# Editing an antibody Fv against ribosomal protein uL23

The surface this antibody covers is mostly loop, bordered by short stretches of helix and strand, and it mixes exposed hydrophobic side chains with acidic ones. It belongs to uL23, a protein of the large ribosomal subunit, here from the Bacteroidota/Chlorobiota group.

Target sequence: MKTILKKPVITEKATAMNENGVYVFIVDKKATKAEIKTAVEKMYEDQGAKVAKVRTAIIFGKPKFRYLKTAITKGHTSTYKKAFVQLVEGSTIDIFDTEEA

Starting Fv: VH: EVQLQESGPSLVKPSQTLSLTCSVTGDSITSGTWSWIRKFPGNKLEYMGYIAYSGLTGYHPSLKSRISITRDTSKNQYYLQLNSVTTEDTATYYCARHPMDYWGQGTSVTVSS VL: DIVLTQSPATLSVTPGDSVSLSCRASQSLGRNLHWYQQKSHESPRLLIKYITNLMSGIPSRFSGSGSGTDFTLSINSVETEDFGMYFCQQTQNGLRTFGGGTKLEIK

Predicted structure:
């Protein structure tokens, strides 16, 4: 079973988009726009959520460096997918009422 | 189970800063959205603001010049500071986990000379 | 700002009566309207989410209804433990406004 929606993005930039009916989520990297729409409408069904369109972006992992006594080691932050979910006019969701599971 | 407990002074003088602590057990404050609410004499409720799992805060517009909500994740506590208080800030203060199904017991604060 | 107007301000009833408490919003809320109970010396308690969804542990005599701007909390056969304050709350926008409350008291 595939978990489509991982968590809402709650940052100043993301929450500013809520004023225009756009909600930002971290989603499974392989999730399609259709799967994301269905998942959002199902997760927020009690709130009456209806999705007009979905945009996605891949956020690539960034290098990070760690300094040890004998070496510098290199790694990456995780690559993840953001979804920008536009609801139909008049439809809103309370992302703070998102249950983990 | 999640439990919240408010603590702080019960009496504050006008123009001072009200500082309250919410201690949380049974869940990490980095896994939800946590809020402060107050009830005035006369039984009116006011949502004051929140701190989300990301550390992002949001405040009621009527308070935004005076309010600060912060946290210490190592202590699993979050805090309310309300500056320049007046007698109109006399209220019972509650902390709560959003979606507001877990509330603290409340702490009564009187602002008086 | 979304204003919630609750009526009546006070409702005096005898246990066993059925009552309805009104909450009216200054603009449409979709489904983002919730009901709380607060008894004397207690913290508020969430009764109903999203107009109609009864929270676990809340007696079935409580129910919610309404849409758009007009919402109702109904208590079928009030019991003595039901007396106290009742508040509606909107979460349509980030302000999370509460109504002014209705006091349910014994006649």

Numbering runs sequentially along each chain and follows no antibody scheme. All structures and binding effects here are computed rather than measured, so they could be mistaken.

At the start, VH covers target I10 and F96, while VL faces target D46, Q47, T92, D94 and D97. Each variant is built on and compared with the best design so far, called the template.

## VH Y50→V

Is the VH Y50→V variant predicted to bind worse than the template? No, they're comparable.

This CDR-H2 tyrosine rests against target F96, and valine keeps that contact, so a smaller hydrophobic side chain seems sufficient. Elsewhere, target D97 gains a hydrogen bond from VH H98 and loses one from VL Y50. The template keeps its tyrosine.

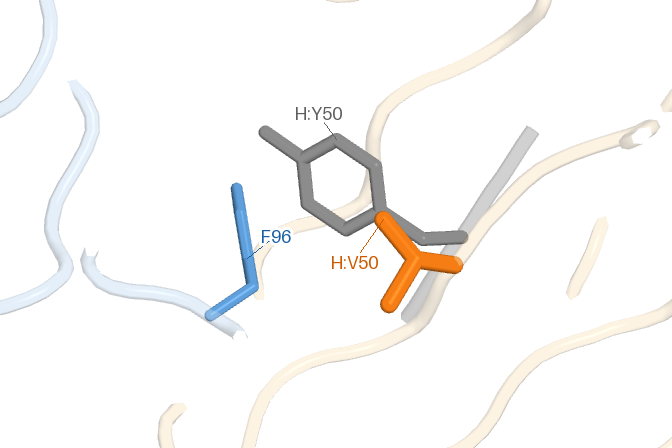
VH Y50→V beside target F96, with the old side chain in gray, the new one in orange and the target in blue. Throughout, dashed lines are the polar contacts of just the one model drawn; the description keeps to bonds found in a majority of the models.

## VH S54→W with VL N53→V

What is the expected affinity change for VH S54→W with VL N53→V? A large decrease.

In the template, VH S54 in CDR-H2 hydrogen-bonds to the backbone of target I10, and VL N53 in CDR-L2 to target D46. The variant cannot be placed reliably on the target. Tryptophan may be too bulky, and valine has no polar group to offer the aspartate, but the two effects cannot be separated. Both edits are dropped.

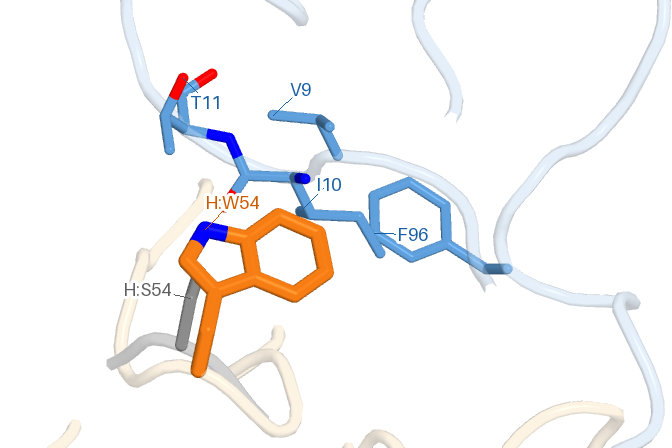
VH S54→W, laid onto the template's pose, with target V9, I10, T11 and F96.

## VH A52→H with VL Y50→F

How does VH A52→H with VL Y50→F rate: helpful, harmful or neutral? It is predicted to hurt badly.

VH A52 in CDR-H2 only grazes target I10 and F96. VL Y50 in CDR-L2 lies against target D46, Q47 and D97 and hydrogen-bonds to the latter two. The variant's binding position is uncertain. Histidine might crowd the hydrophobic patch, or the missing tyrosine hydroxyl might matter. Neither edit is kept.

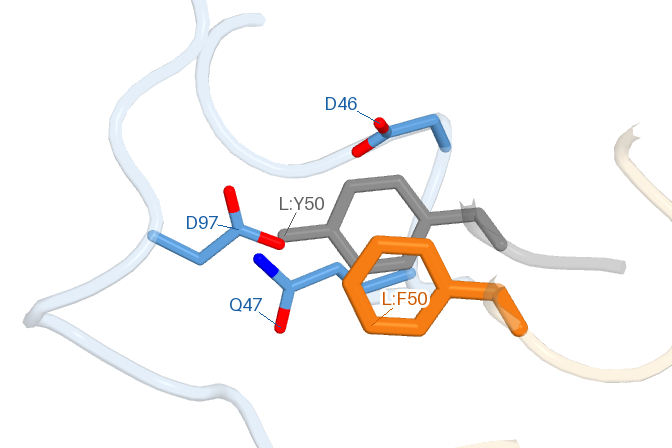
VL Y50→F with target D46, Q47 and D97.

## VH L56→R

Is the VH L56→R variant predicted to bind worse than the template? Yes, far worse.

This CDR-H2 leucine lies across target I10, T11 and E12. Arginine might look like a partner for the glutamate, yet no dependable pose emerges. The site plausibly favors nonpolar packing over charge, and nearby target K13 could repel an arginine. Leucine stays.

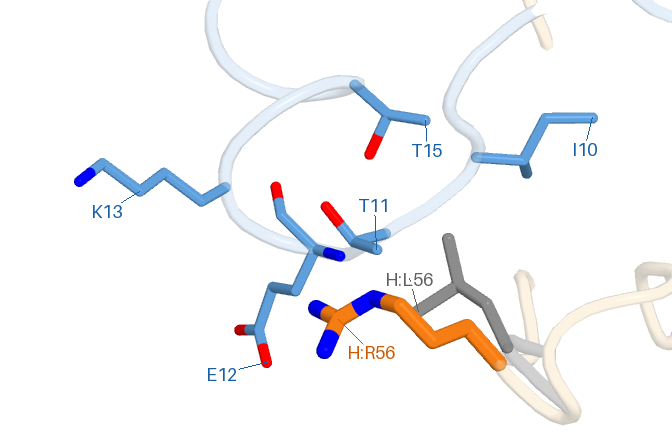
VH L56→R, laid onto the template's pose, with target I10, T11, E12, K13 and T15.

## VH S54→A

What is the expected affinity change for VH S54→A? A decrease.

Alanine removes the hydroxyl that bonds to the backbone of target I10, and the modelled pose becomes uncertain. Since alanine adds no bulk, the lost hydrogen bond is the likely cause, which would also fit the earlier tryptophan variant. Serine stays.

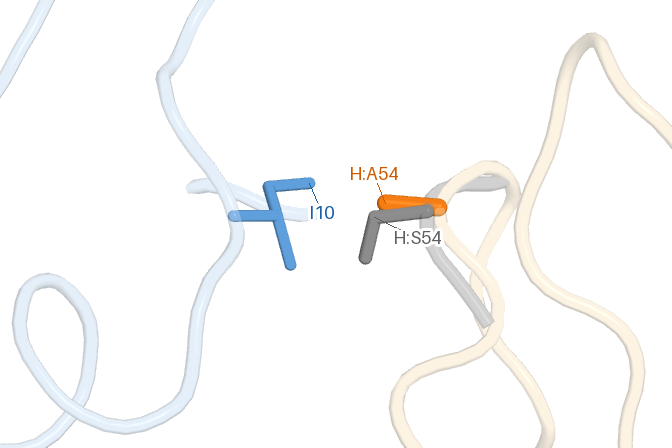
VH S54→A next to target I10.

## VH H98→V with VL R96→K

Does VH H98→V with VL R96→K help, hurt or make no difference? The prediction is neutral.

In CDR-H3, histidine contacts target F96, whereas valine merely brushes target D97. In CDR-L3, lysine preserves arginine's salt bridge to target D94. VH T33 gains a hydrogen bond to the backbone of target F96 and VL Q92 meets target T92, while target D97 loses its bonds to VL K49 and Y50. These gains and losses may cancel, and the template is unchanged.

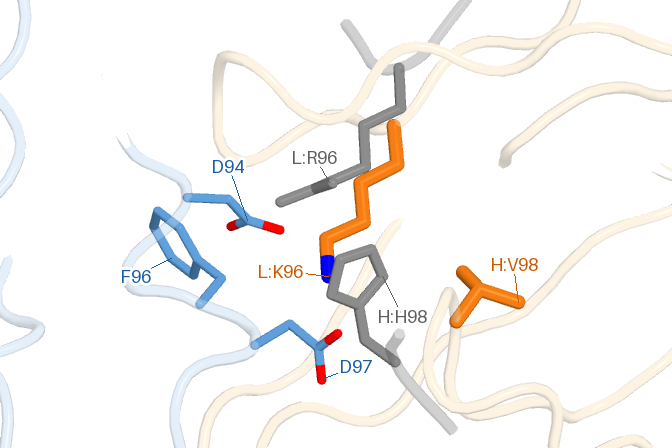
VL R96→K and VH H98→V with target D94, F96 and D97.

## VL N32→L

Is the VL N32→L variant predicted to bind worse than the template? No, it's better.

The CDR-L1 asparagine hydrogen-bonds to target T92. Leucine gives up that bond and nestles against target Q47, T92, I93 and D94. Even polar residues have carbon atoms to pack against, and covering them is probably worth more than a hydrogen bond that water could equally supply. This variant becomes the template.

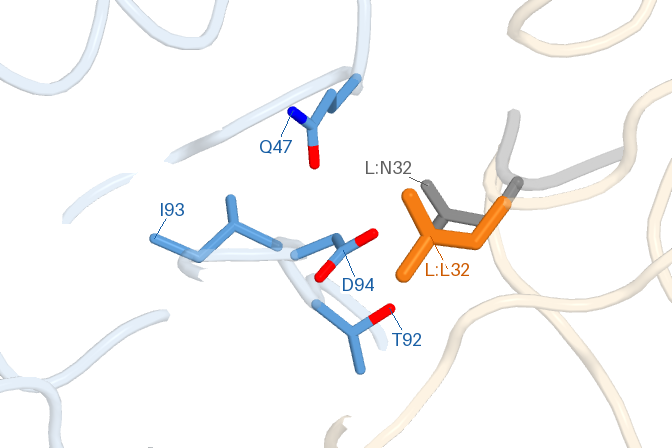
VL N32→L among target Q47, T92, I93 and D94.

## VH L56→I

What is the expected affinity change for VH L56→I? A decrease.

Isoleucine still touches target I10 and T11 but no longer reaches target E12, and VH H98 loses a hydrogen bond to the backbone of target F96. Isoleucine has leucine's volume but branches closer to the backbone, which suggests that shape and reach matter here as well as hydrophobicity. The edit is discarded.

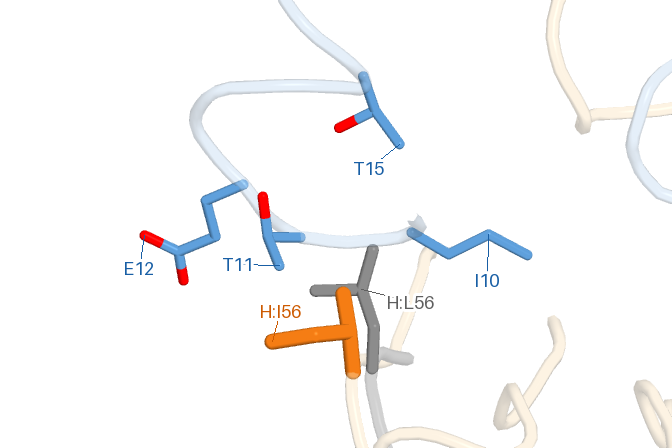
VH L56→I with target I10, T11, E12 and T15.

## VL Y50→F

On its own, is VL Y50→F helpful, harmful or neutral? It is predicted to be neutral.

In the current template, the tyrosine lies against target D46 and Q47 and hydrogen-bonds to Q47. Phenylalanine loses the bond but keeps the packing, so the ring appears to do the work. This casts suspicion on VH A52→H in the earlier pair, although the template has changed since then. Tyrosine remains.

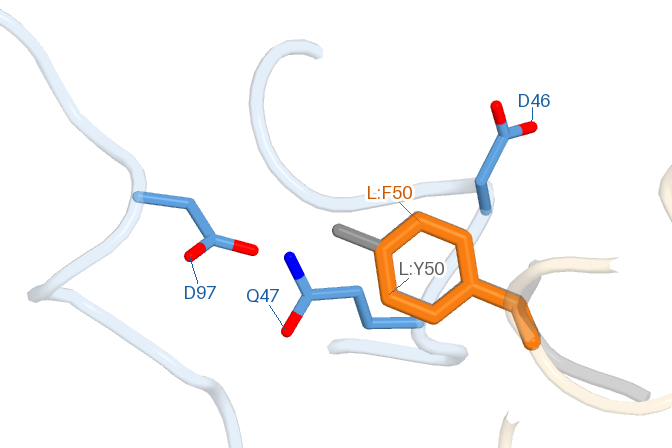
VL Y50→F beside target D46, Q47 and D97.

## VH Y53→G with VL T91→H

Is the variant with VH Y53→G and VL T91→H predicted to bind worse than the template? No, the two are about level.

The CDR-H2 tyrosine touches target K7 and I10 and hydrogen-bonds to the backbone of target P8, and glycine retains none of this. In CDR-L3, histidine both touches and hydrogen-bonds to target D94, as threonine does.

Around them, VH A52 shifts from target I10 to F96, and VL Q92 gains a hydrogen bond to target T92. VH H98 loses its bond to the target F96 backbone, and VL L32 slips off target D94. The contacts do not clearly explain why losing the tyrosine costs so little. Neither edit is carried forward.

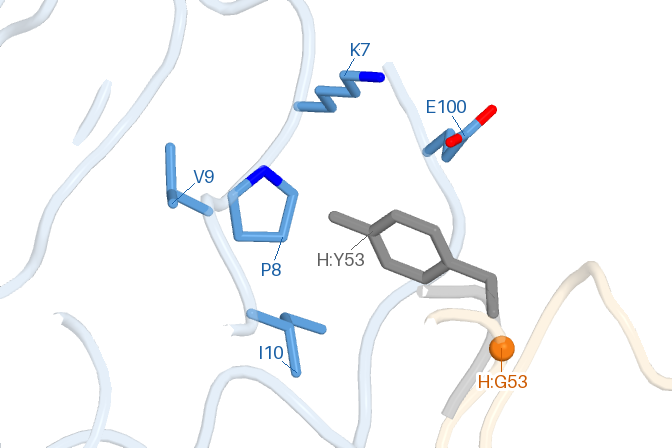
VH Y53→G with target K7, P8, V9, I10 and E100.

## VH S31→A

What is the expected affinity change for VH S31→A? None to speak of.

This CDR-H1 serine makes only glancing contact with target E100, and alanine has no lasting contact at all. A position at the rim presumably has little to lose. The template stands.

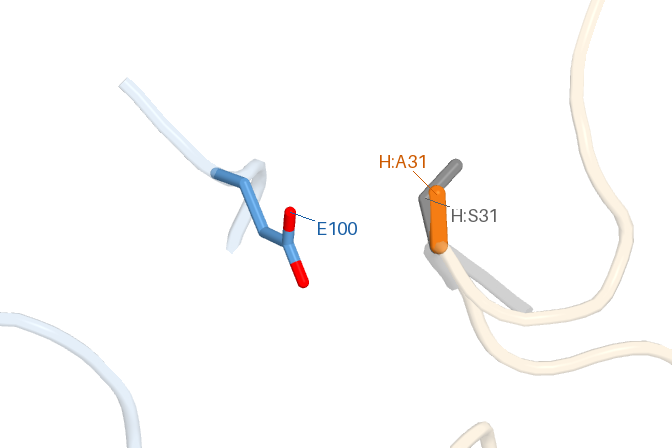
VH S31→A near target E100.

## VH T33→I

How should VH T33→I be rated: a help, a hindrance or neither? It is predicted to help.

In the current template, this CDR-H1 threonine scarcely reaches target F96. Isoleucine keeps the branched shape, replaces the hydroxyl with a longer nonpolar arm, and settles against both target I10 and F96. That fuller hydrophobic contact apparently outweighs losing the VH H98 bond to the target F96 backbone and a salt bridge from VL R96 to target D97. The edit joins VL N32→L in the template.

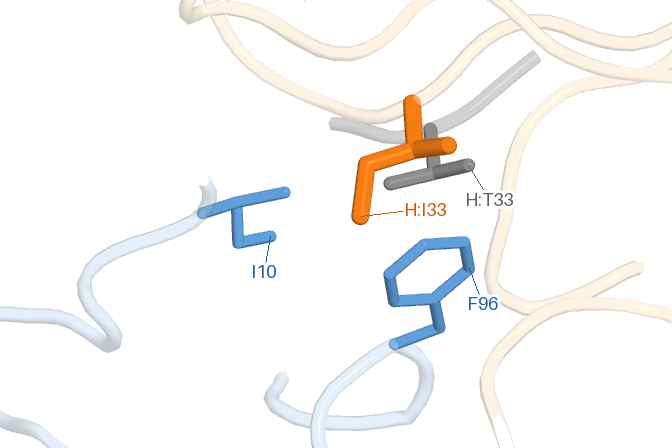
VH T33→I with target I10 and F96.

## VH L56→G

Is the VH L56→G variant predicted to bind worse than the template? Yes, it's worse.

Where leucine spans target I10, T11 and E12, glycine only skims I10. VH Y50 picks up contact with target I10, while VL N53 loses its hydrogen bond to target D46. As with isoleucine, leaving part of this stretch uncovered seems costly. Leucine is retained.

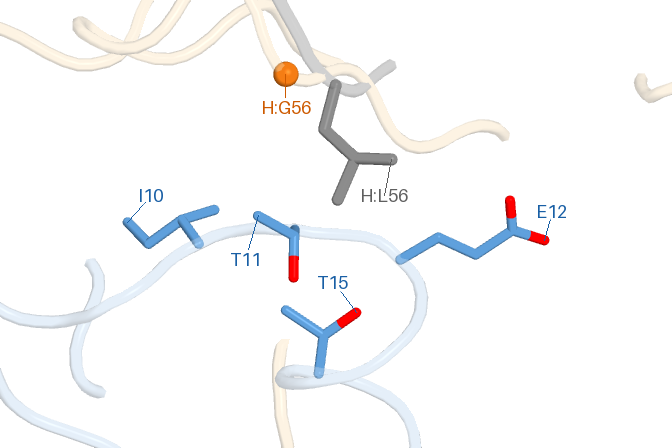
VH L56→G with target I10, T11, E12 and T15.

## VH L56→F with VL G94→R

What is the expected affinity change for VH L56→F with VL G94→R? An increase.

Phenylalanine keeps leucine's contacts with target I10, T11 and E12 and extends to target T15 on the helix. In CDR-L3, glycine lightly touches target F96, and arginine just as lightly touches target E19. VL T91 loses its packing against target D94.

The ring's wider coverage fits the other results at VH 56, but arginine may also be drawn to this acidic surface, so neither edit can take sole credit. Both enter the template.

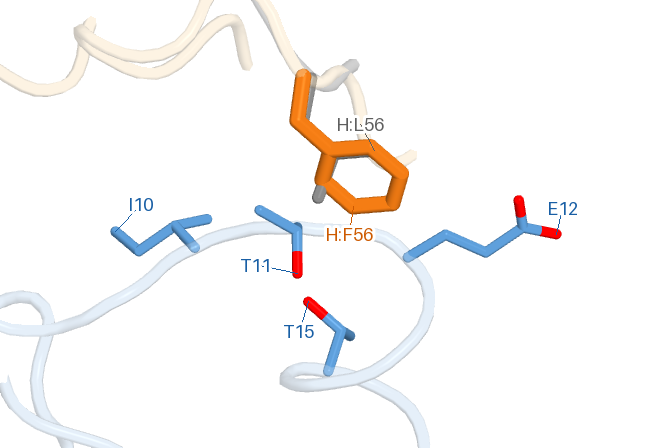
VH L56→F with target I10, T11, E12 and T15.

## VL R96→E

Does VL R96→E help, hurt or leave things level? It is predicted to hurt severely.

The arginine forms a salt bridge with target D94 and leans on target F96, whereas glutamate holds no stable contact. VL T91 also loses its hydrogen bond to target D94, and VH I33 lets go of target I10. VH H98 now touches and bonds to target D94, apparently without making up the loss. Since the lysine variant kept the bridge and held level, positive charge is probably what counts. Arginine stays.

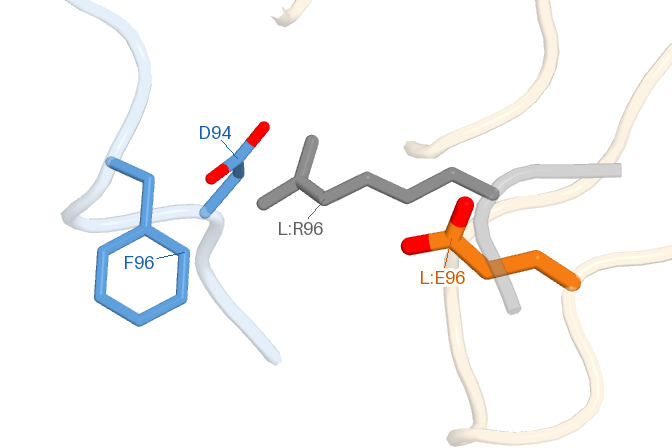
VL R96→E with target D94 and F96.

## The resulting design

The best design overall carries VH T33→I, VH L56→F, VL N32→L and VL G94→R. It is predicted to bind far better than the starting Fv, and its interface is modelled with confidence.

Final Fv: VH: EVQLQESGPSLVKPSQTLSLTCSVTGDSITSGIWSWIRKFPGNKLEYMGYIAYSGFTGYHPSLKSRISITRDTSKNQYYLQLNSVTTEDTATYYCARHPMDYWGQGTSVTVSS VL: DIVLTQSPATLSVTPGDSVSLSCRASQSLGRLLHWYQQKSHESPRLLIKYITNLMSGIPSRFSGSGSGTDFTLSINSVETEDFGMYFCQQTQNRLRTFGGGTKLEIK

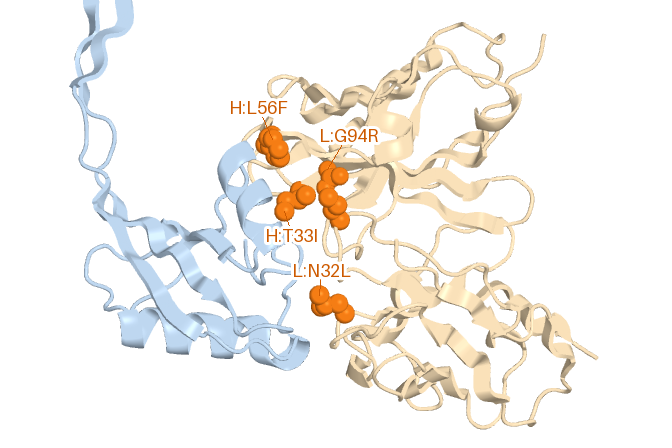
The final complex, with the target in pale blue, the binder in pale orange and the side chains that differ from the start as orange spheres.

## What this target wants from a binder

The predictions favor fuller hydrophobic coverage in three places: isoleucine at VH 33 against target I10 and F96, leucine at VL 32 against target Q47 and T92 through D94, and a far-reaching nonpolar side chain at VH 56 along target I10 to T15. Phenylalanine appears to suit VH 56, though it is tested only alongside VL G94→R.

They also favor keeping two polar anchors: the serine hydroxyl at VH 54 for the target I10 backbone, and a positive side chain at VL 96 for target D94. There is more freedom at VH 31, at VH 50, where valine serves, and at VL 50, where the ring suffices without its hydroxyl.

The modelled results argue against an acid at VL 96, against removing the hydroxyl at VH 54, and against arginine, isoleucine or glycine at VH 56. Bulk at VH 52 or VH 54 and the loss of VL N53 also call for caution, though that evidence comes only from paired edits.